How does a small protein hold on to a site that combines greasy side chains with an exposed stretch of backbone? The side chains need nonpolar cover, while the backbone needs hydrogen-bond partners at the proper distance and angle. That is the problem posed by this target, a coenzyme Q-binding protein COQ10 START domain-containing protein.

The target sequence: MRLLALIGCLLLGPIWAQELPNFPPISVQATERDGHVLLSAQFSAPVSQAQAFSVLTDFDHMAEFMPNMSSSKVISRVAQRLMVRQQGALSLGLFTLALDSEREIEVHQMDEIIARSLNASQGPFSSKMLLQGQEKETLMSYQADWQPKSAFLAGLGKSYLQEQVVQQFTAMQKEMIRRSKIRLASAPQGM

The starting design, a 64-residue minibinder: EELSRDDLIEFILRPPDGSGRLVPLIISYKEFERIVRANPAESEEEQARRVHRILVAAARALQR

Predicted complex (target, then binder):
């Protein structure tokens, strides 16, 4: 599958999809309370905590594997705090919103990633991701809090935001697995 | 009068003219909500289609 996987991505997209393992669907819970949309989710990947953390914090390359993201760049880094600017789009049915966000990311070792928006045109957004490495996998636990400025967008965003978060976490899970397989394939085999 | 980036929405719109061209539109939250609420008798689907049509028309007018 070594050559076919690369050729499939370039010529016939469906072939590369057959190389990815099946995982249970990632579920995201969204509730509305006091004008906030609260999100929670859990998912796992069969990779080490360091491997999961590496993907979750690879902001400079995030647009390469994340859906609906056109750019992602670390603007500055001071100790455990990063300033990240990300551009993309959010699909809400008939409507597509352009996203251009600046986020402060705080990382605590490989255990915790905290993000908060600094300038939020769609209302304040914050999140926390906890990583817990186990013998054969890493568990990711996610919580987020969004305070939308438009009731119309909040209604659309609650339903489509769940779908977007599932898509984002699926992409991260797949990238974690992909990198773990490439590292194994390229190590002592000389491929 | 005092508009910041936090008071604006940017849409990426696909006009129904078959061109496939995407047109940006930046509007205030106030203008957007006024468009949304202009016809209270609409179903949710009718509202979404009307709002989309108005935003596309506005985006095209600004490009002239």
């Amino acid at each position: 599958m070594r050559l076919l996987a690369l050729i499939g991505c370039l010529l016939l997209g469906p072939i590369w999809a057959q190389e990815l393992p099946n995982f249970p669907p990632i579920s995201v819970q969204a509730t509305e309370r006091d004008g906030h949309v609260l999100l929670s989710a859990q998912f796992s990947a069969p990779v080490s905590q360091a491997q999961a953390f590496s993907v979750l914090t690879d902001f400079d390359h995030m647009a390469e594997f994340m859906p609906n993201m056109s750019s992602s760049k670390v603007i500055s880094r001071v100790a455990q705090r990063l300033m990240v600017r990300q551009q993309g789009a959010l699909s809400l049915g008939l409507f597509t919103l352009a996203l251009d966000s600046e986020r402060e990311i705080e990382v605590h070792q490989m255990d915790e990633i905290i993000a908060r928006s600094l300038n939020a045109s769609q209302g304040p957004f914050s999140s926390k991701m906890l990583l817990q490495g186990q013998e054969k996998e890493t568990l990711m636990s996610y919580q987020a809090d969004w305070q939308p400025k438009s009731a119309f967008l909040a209604g659309l965003g609650k339903s489509y935001l769940q779908e977007q978060v599932v898509q984002q976490f699926t992409a991260m899970q797949k990238e974690m697995i992909r990198r773990s397989k490439i590292r194994l394939a390229s190590a002592p085999q000389g491929m | 009068e005092e508009l910041s980036r936090d008071d604006l929405i940017e849409f990426i719109l696909r006009p129904p003219d078959g061109s496939g061209r995407l047109v940006p539109l930046i509007i205030s939250y106030k203008e957007f909500e006024r468009i949304v609420r202009a016809n209270p008798a609409e179903s949710e689907e009718e509202q979404a289609r009307r709002v989309h049509r108005i935003l596309v028309a506005a985006a095209r007018a600004l490009q002239r």

However plausible they seem, all the structures and binding effects described here are computed, not measured.

At the start, a binder strand pairs with the target's backbone at Thr96 and Ala98, while two binder helices meet the target around Phe95 and Phe152. Each variant is made from the running best, initially this design, and compared with it.

Binder loop residue Arg5 only grazes target Ser121, while Leu55, in the second helix, rests against target Phe95. Should R5A with L55P be avoided?

Prediction: Yes, expected binding drops sharply, and no reliable bound arrangement emerges. Proline lacks the backbone NH that a helix needs and could distort this one, but its effect cannot be separated from the loss of arginine.

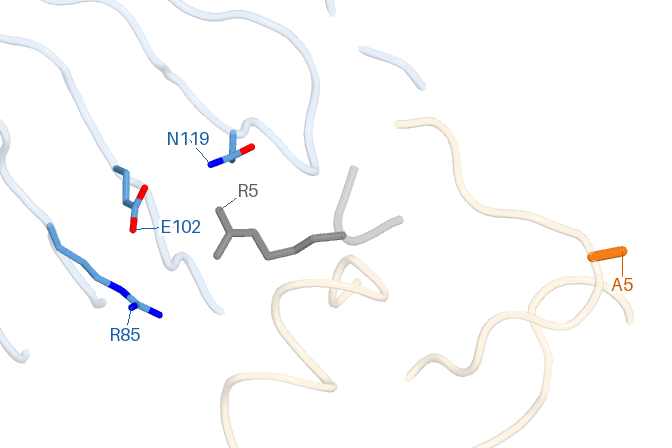
R5A laid onto the earlier design's pose, with the old side chain gray, the new one orange, and target Arg85, Glu102 and Asn119 blue. The close-ups each come from a single predicted structure, whose polar contacts are dashed; only those that persist from model to model count as bonds in the text.

Leu8, in a binder loop, also brushes target Ser121. Relative to the running best, is the L8G variant a tighter or a looser binder?

Prediction: Looser, with its placement on the target uncertain. So faint a contact does not explain the loss. Glycine may make the loop too flexible in this particular sequence.

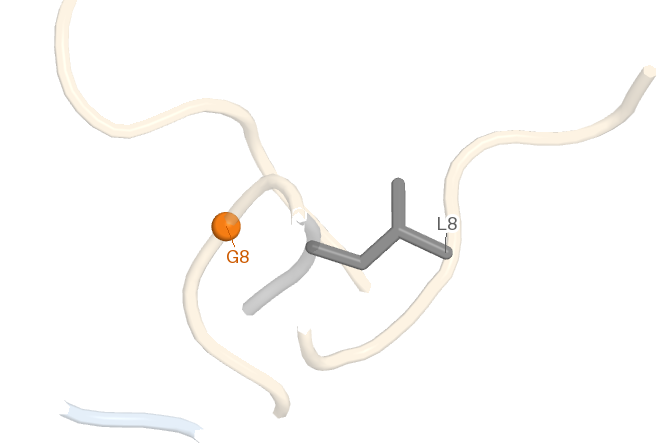
L8G, with no target residue close enough to be drawn.

Glu33, in the binder's first helix, lies against target Ser150 and hydrogen-bonds to it. In which direction, if any, does E33M move binding?

Prediction: Downward, as computed binding deteriorates. Methionine's contacts cannot be assigned, but its thioether is a poor hydrogen-bond acceptor beside a carboxylate, so losing the bond to serine is a plausible cost.

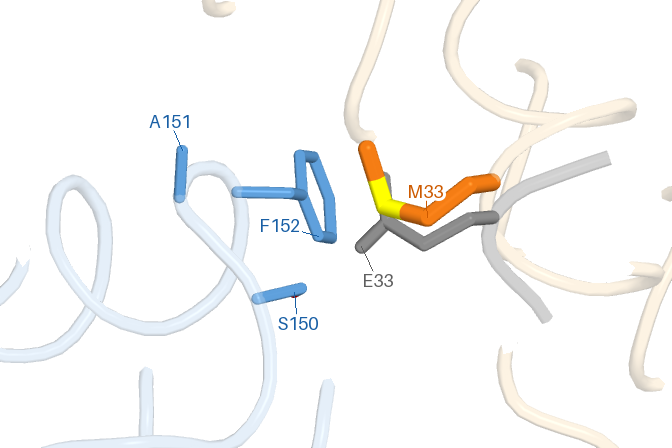
E33M beside target Ser150, Ala151 and Phe152.

Binder strand residue Ile12 pairs its backbone with target Thr96 and touches both Thr96 and Ala98. With I12T and E33S, the latter again changing the partner of target Ser150, is binding tightened or loosened?

Prediction: Loosened, by the look of it, and without a dependable structure. Threonine offers less nonpolar surface, and serine may be too short to reach Ser150. Either could be responsible.

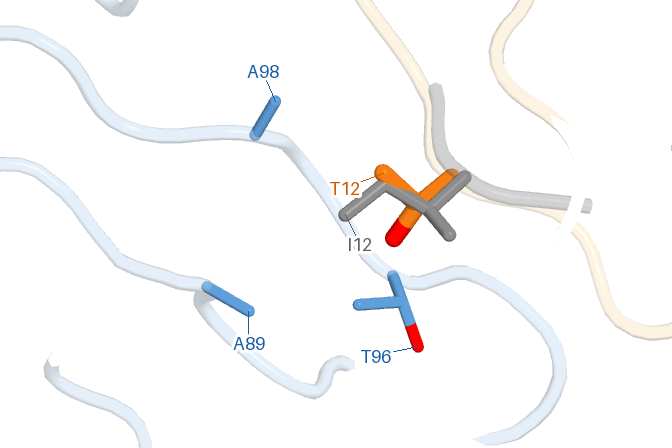
I12T beside target Ala89, Thr96 and Ala98.

His52, in the binder's second helix, sits against target Leu94 and Phe95. Does H52Q improve, impair or maintain binding?

Prediction: It likely impairs binding severely, leaving no clear docking position. Glutamine is polar like histidine but has no ring, which suggests that a flat, rigid face suits these nonpolar neighbours.

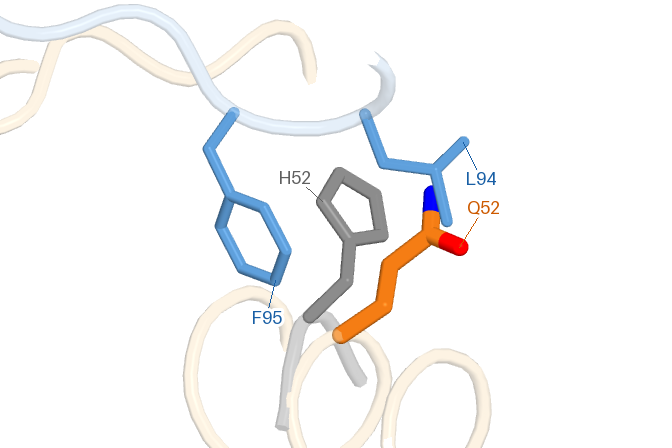
H52Q laid onto the earlier design's pose, near target Leu94 and Phe95.

Phe32, in the binder's first helix, nestles against Phe152 and Leu153 of a target helix. Which binds more strongly, the F32V variant or the running best?

Prediction: The running best, by a wide computed margin, and the variant cannot be placed with confidence. Valine gives up the aromatic ring, and its branching next to the backbone may also sit poorly in this helix.

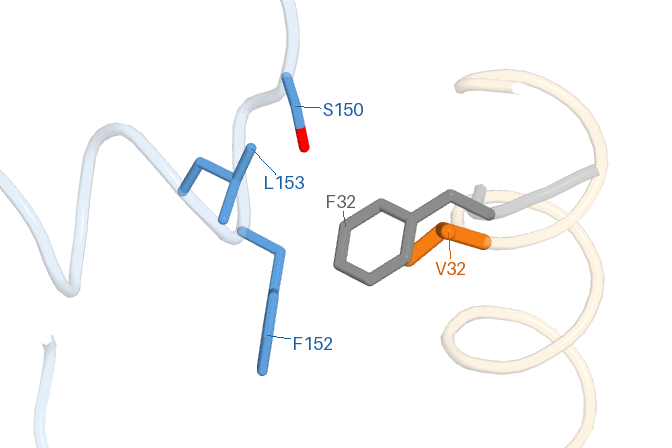
F32V laid onto the earlier design's pose, near target Ser150, Phe152 and Leu153.

Binder strand residue Phe11 covers target Phe95 and Leu97, much as binder Phe32 covers Phe152 and Leu153. Should F11W with F32M be avoided?

Prediction: Yes, modelled binding falls steeply, and the new contacts are unresolved. Both replacements are hydrophobic, so shape probably matters too. Tryptophan may be too bulky or methionine too flexible, though the pair cannot tell us which.

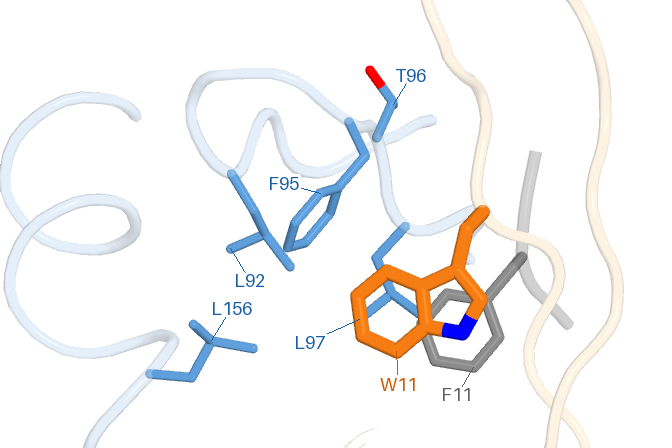
F11W among target Leu92, Phe95, Thr96, Leu97 and Leu156.

Binder Ile12 lies over target Thr96 and Ala98, and binder Glu33 bonds to target Ser150. Is a variant with I12Y and E33M tighter or looser than the running best?

Prediction: Looser, with no trustworthy bound geometry. E33M alone already carries a predicted penalty, so tyrosine evidently fails to rescue it, but need not be harmful itself.

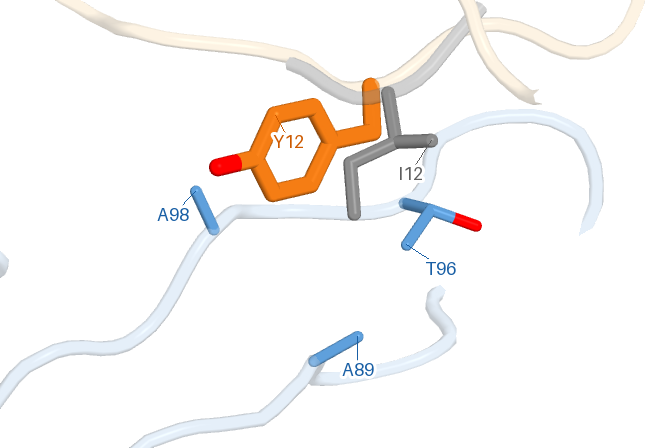
I12Y beside target Ala89, Thr96 and Ala98.

Tyr29, in the binder's first helix, hydrogen-bonds to the backbone of target Ser121 and leans on Lys149 and Ser150. Arg49, in the second helix, skims target Leu94. Which way does binding move with Y29F and R49E?

Prediction: Far downward, and the modelled complex is uncertain. Phenylalanine removes the bonding hydroxyl and leaves a bare ring among polar loops, while R49E reverses a charge. Neither effect is isolated here.

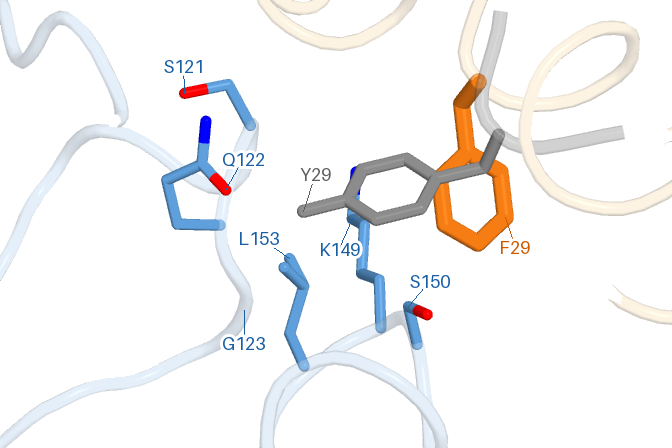
Y29F near target Ser121, Gln122, Lys149, Ser150 and Leu153.

Consider again the ring of binder Phe32, set against target Phe152 and Leu153. With F32G, is binding tightened or loosened?

Prediction: Loosened, it appears. Gly32 scarcely reaches Phe152 and the binder shifts, bringing its Phe11 against target Leu92, Phe152 and Leu156. Binder Glu10 loses its backbone bond and packing with Ala98, and Ile12 loses its packing with Thr96. Phe11 may partly stand in for the missing ring at the expense of strand pairing, which could explain why glycine costs less than valine.

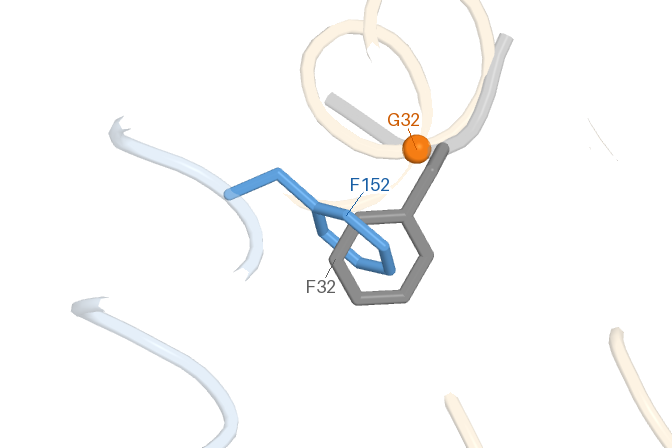
F32G near target Phe152, with the old binder laid onto the new pose.

Binder loop residue Arg5 has only its glancing contact with target Ser121. Would you expect R5Y to improve, impair or maintain binding?

Prediction: It likely impairs binding, and tyrosine's position is unclear. The old contact explains little. Target Asp100 and Glu102 lie nearby, however, so a positive charge, which both alanine and tyrosine lack, may be useful here.

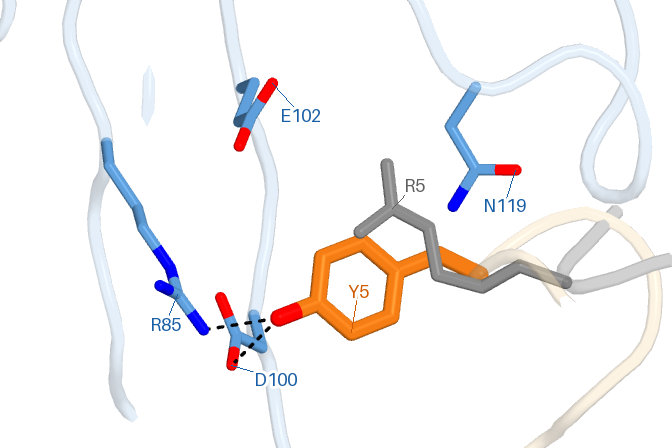
R5Y near target Arg85, Asp100, Glu102 and Asn119.

Glu10, in the binder's strand, rests on target Ala98, and their backbones share a hydrogen bond. Which binds more strongly, the E10D variant or the running best?

Prediction: The variant appears far stronger and becomes the running best, so E10D is carried forward. Asp10 keeps the same contacts with Ala98, while binder Glu33 stops packing against target Ser150. These contacts do not account for the gain. Perhaps the same charge fits the strand edge better on a side chain one carbon shorter.

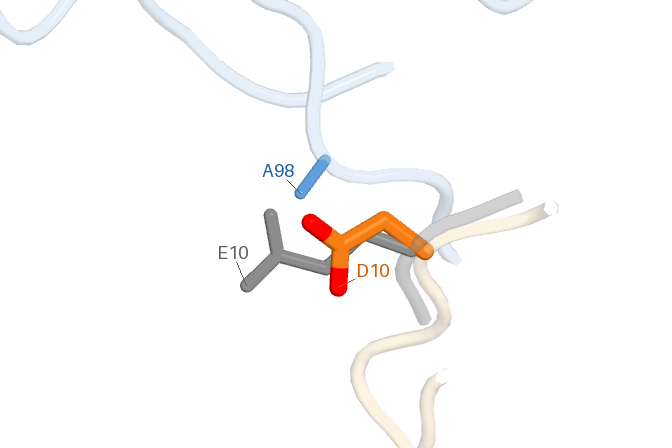
E10D beside target Ala98.

In the binder's second helix, Ala48 lies just within reach of target Leu94, Phe95 and Phe152, and Leu55 presses on Phe95. Should A48V with L55K be avoided?

Prediction: Yes, expected binding drops far below the running best, with no convincing fit. Valine could crowd a narrow space, or lysine could put a charge where nonpolar cover is needed.

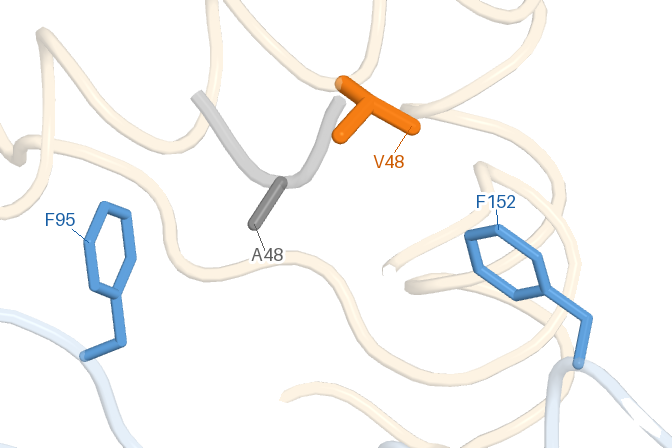
A48V near target Phe95 and Phe152.

Val36, in the binder's first helix, touches target Phe152, while Leu55 in the second meets target Phe95. Does V36F with L55V give a tighter or a looser binder?

Prediction: Much looser, and the bound arrangement is in doubt. Phenylalanine may overfill one space, or valine underfill the other. Every variant that replaces Leu55 fares badly, although each carries a second replacement.

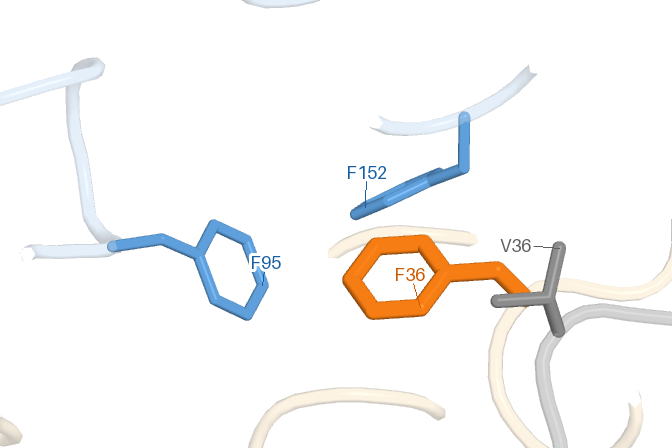
V36F laid onto the earlier design's pose, near target Phe95 and Phe152.

In the running best, loop residue Leu8 brushes target Ser121. Tyr29, in the binder's first helix, hydrogen-bonds to target Gln122 and the Ser121 backbone, and lies against Lys149 and Ser150. In which direction does L8G with Y29E move binding?

Prediction: Upward. Computed binding improves, and both replacements join E10D in the running best. Glu29 keeps only the contact with Lys149, while binder Gly8 and Arg5 gain backbone hydrogen bonds to that lysine. Binder Ile9 settles against Lys149 and Leu153, and Phe32 parts from Leu153.

Glycine may let the loop bend toward the lysine while glutamate complements its charge. L8G alone is unfavorable in the starting design, so its effect may depend on Glu29 or Asp10, or Y29E may simply outweigh it. Neither replacement can take sole credit.

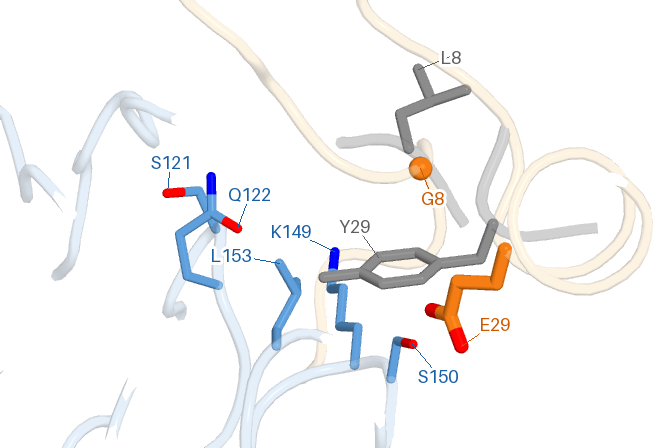
Y29E and L8G near target Ser121, Gln122, Lys149, Ser150 and Leu153.

The best design overall carries L8G, E10D and Y29E. Its interface is modelled with confidence, and it is predicted to bind far better than the start.

Its sequence: EELSRDDGIDFILRPPDGSGRLVPLIISEKEFERIVRANPAESEEEQARRVHRILVAAARALQR

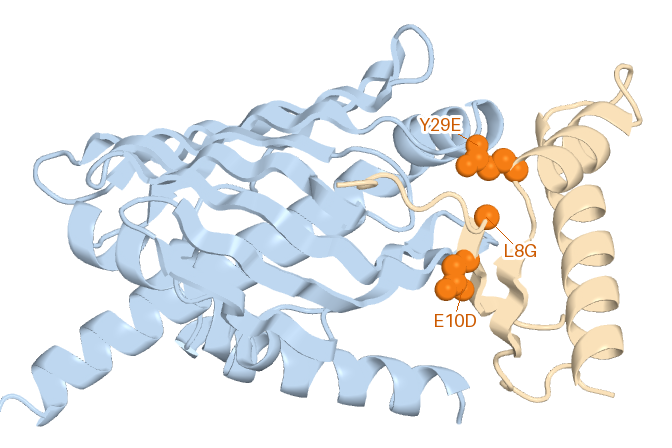
The whole final complex, with the target pale blue, the binder pale orange, and the side chains that differ from the start as orange spheres.

The predictions favor a binder whose strand pairs with target Thr96 and Ala98, with the short acid Asp10 at one end and nonpolar Phe11 and Ile12 alongside. Around target Phe95 and Phe152 they favor a fitted, largely nonpolar surface. The rings of binder Phe32 and His52 have direct support from single replacements, and Val36, Gln47, Val51 and Leu55 complete the cover.

At the polar rim, they favor binder Gly8 together with Glu29 near target Lys149, and a retained Glu33. They also favor a positive side chain at binder position 5, where arginine forms a salt bridge with target Asp100 in the final model.

They argue against removing the rings at positions 32 and 52, trading Arg5 or Glu33 for uncharged residues, or introducing Gly8 on its own. With less certainty, because the evidence comes from paired replacements, they also discourage extra bulk at positions 11, 36 and 48, and proline, lysine or valine in place of Leu55.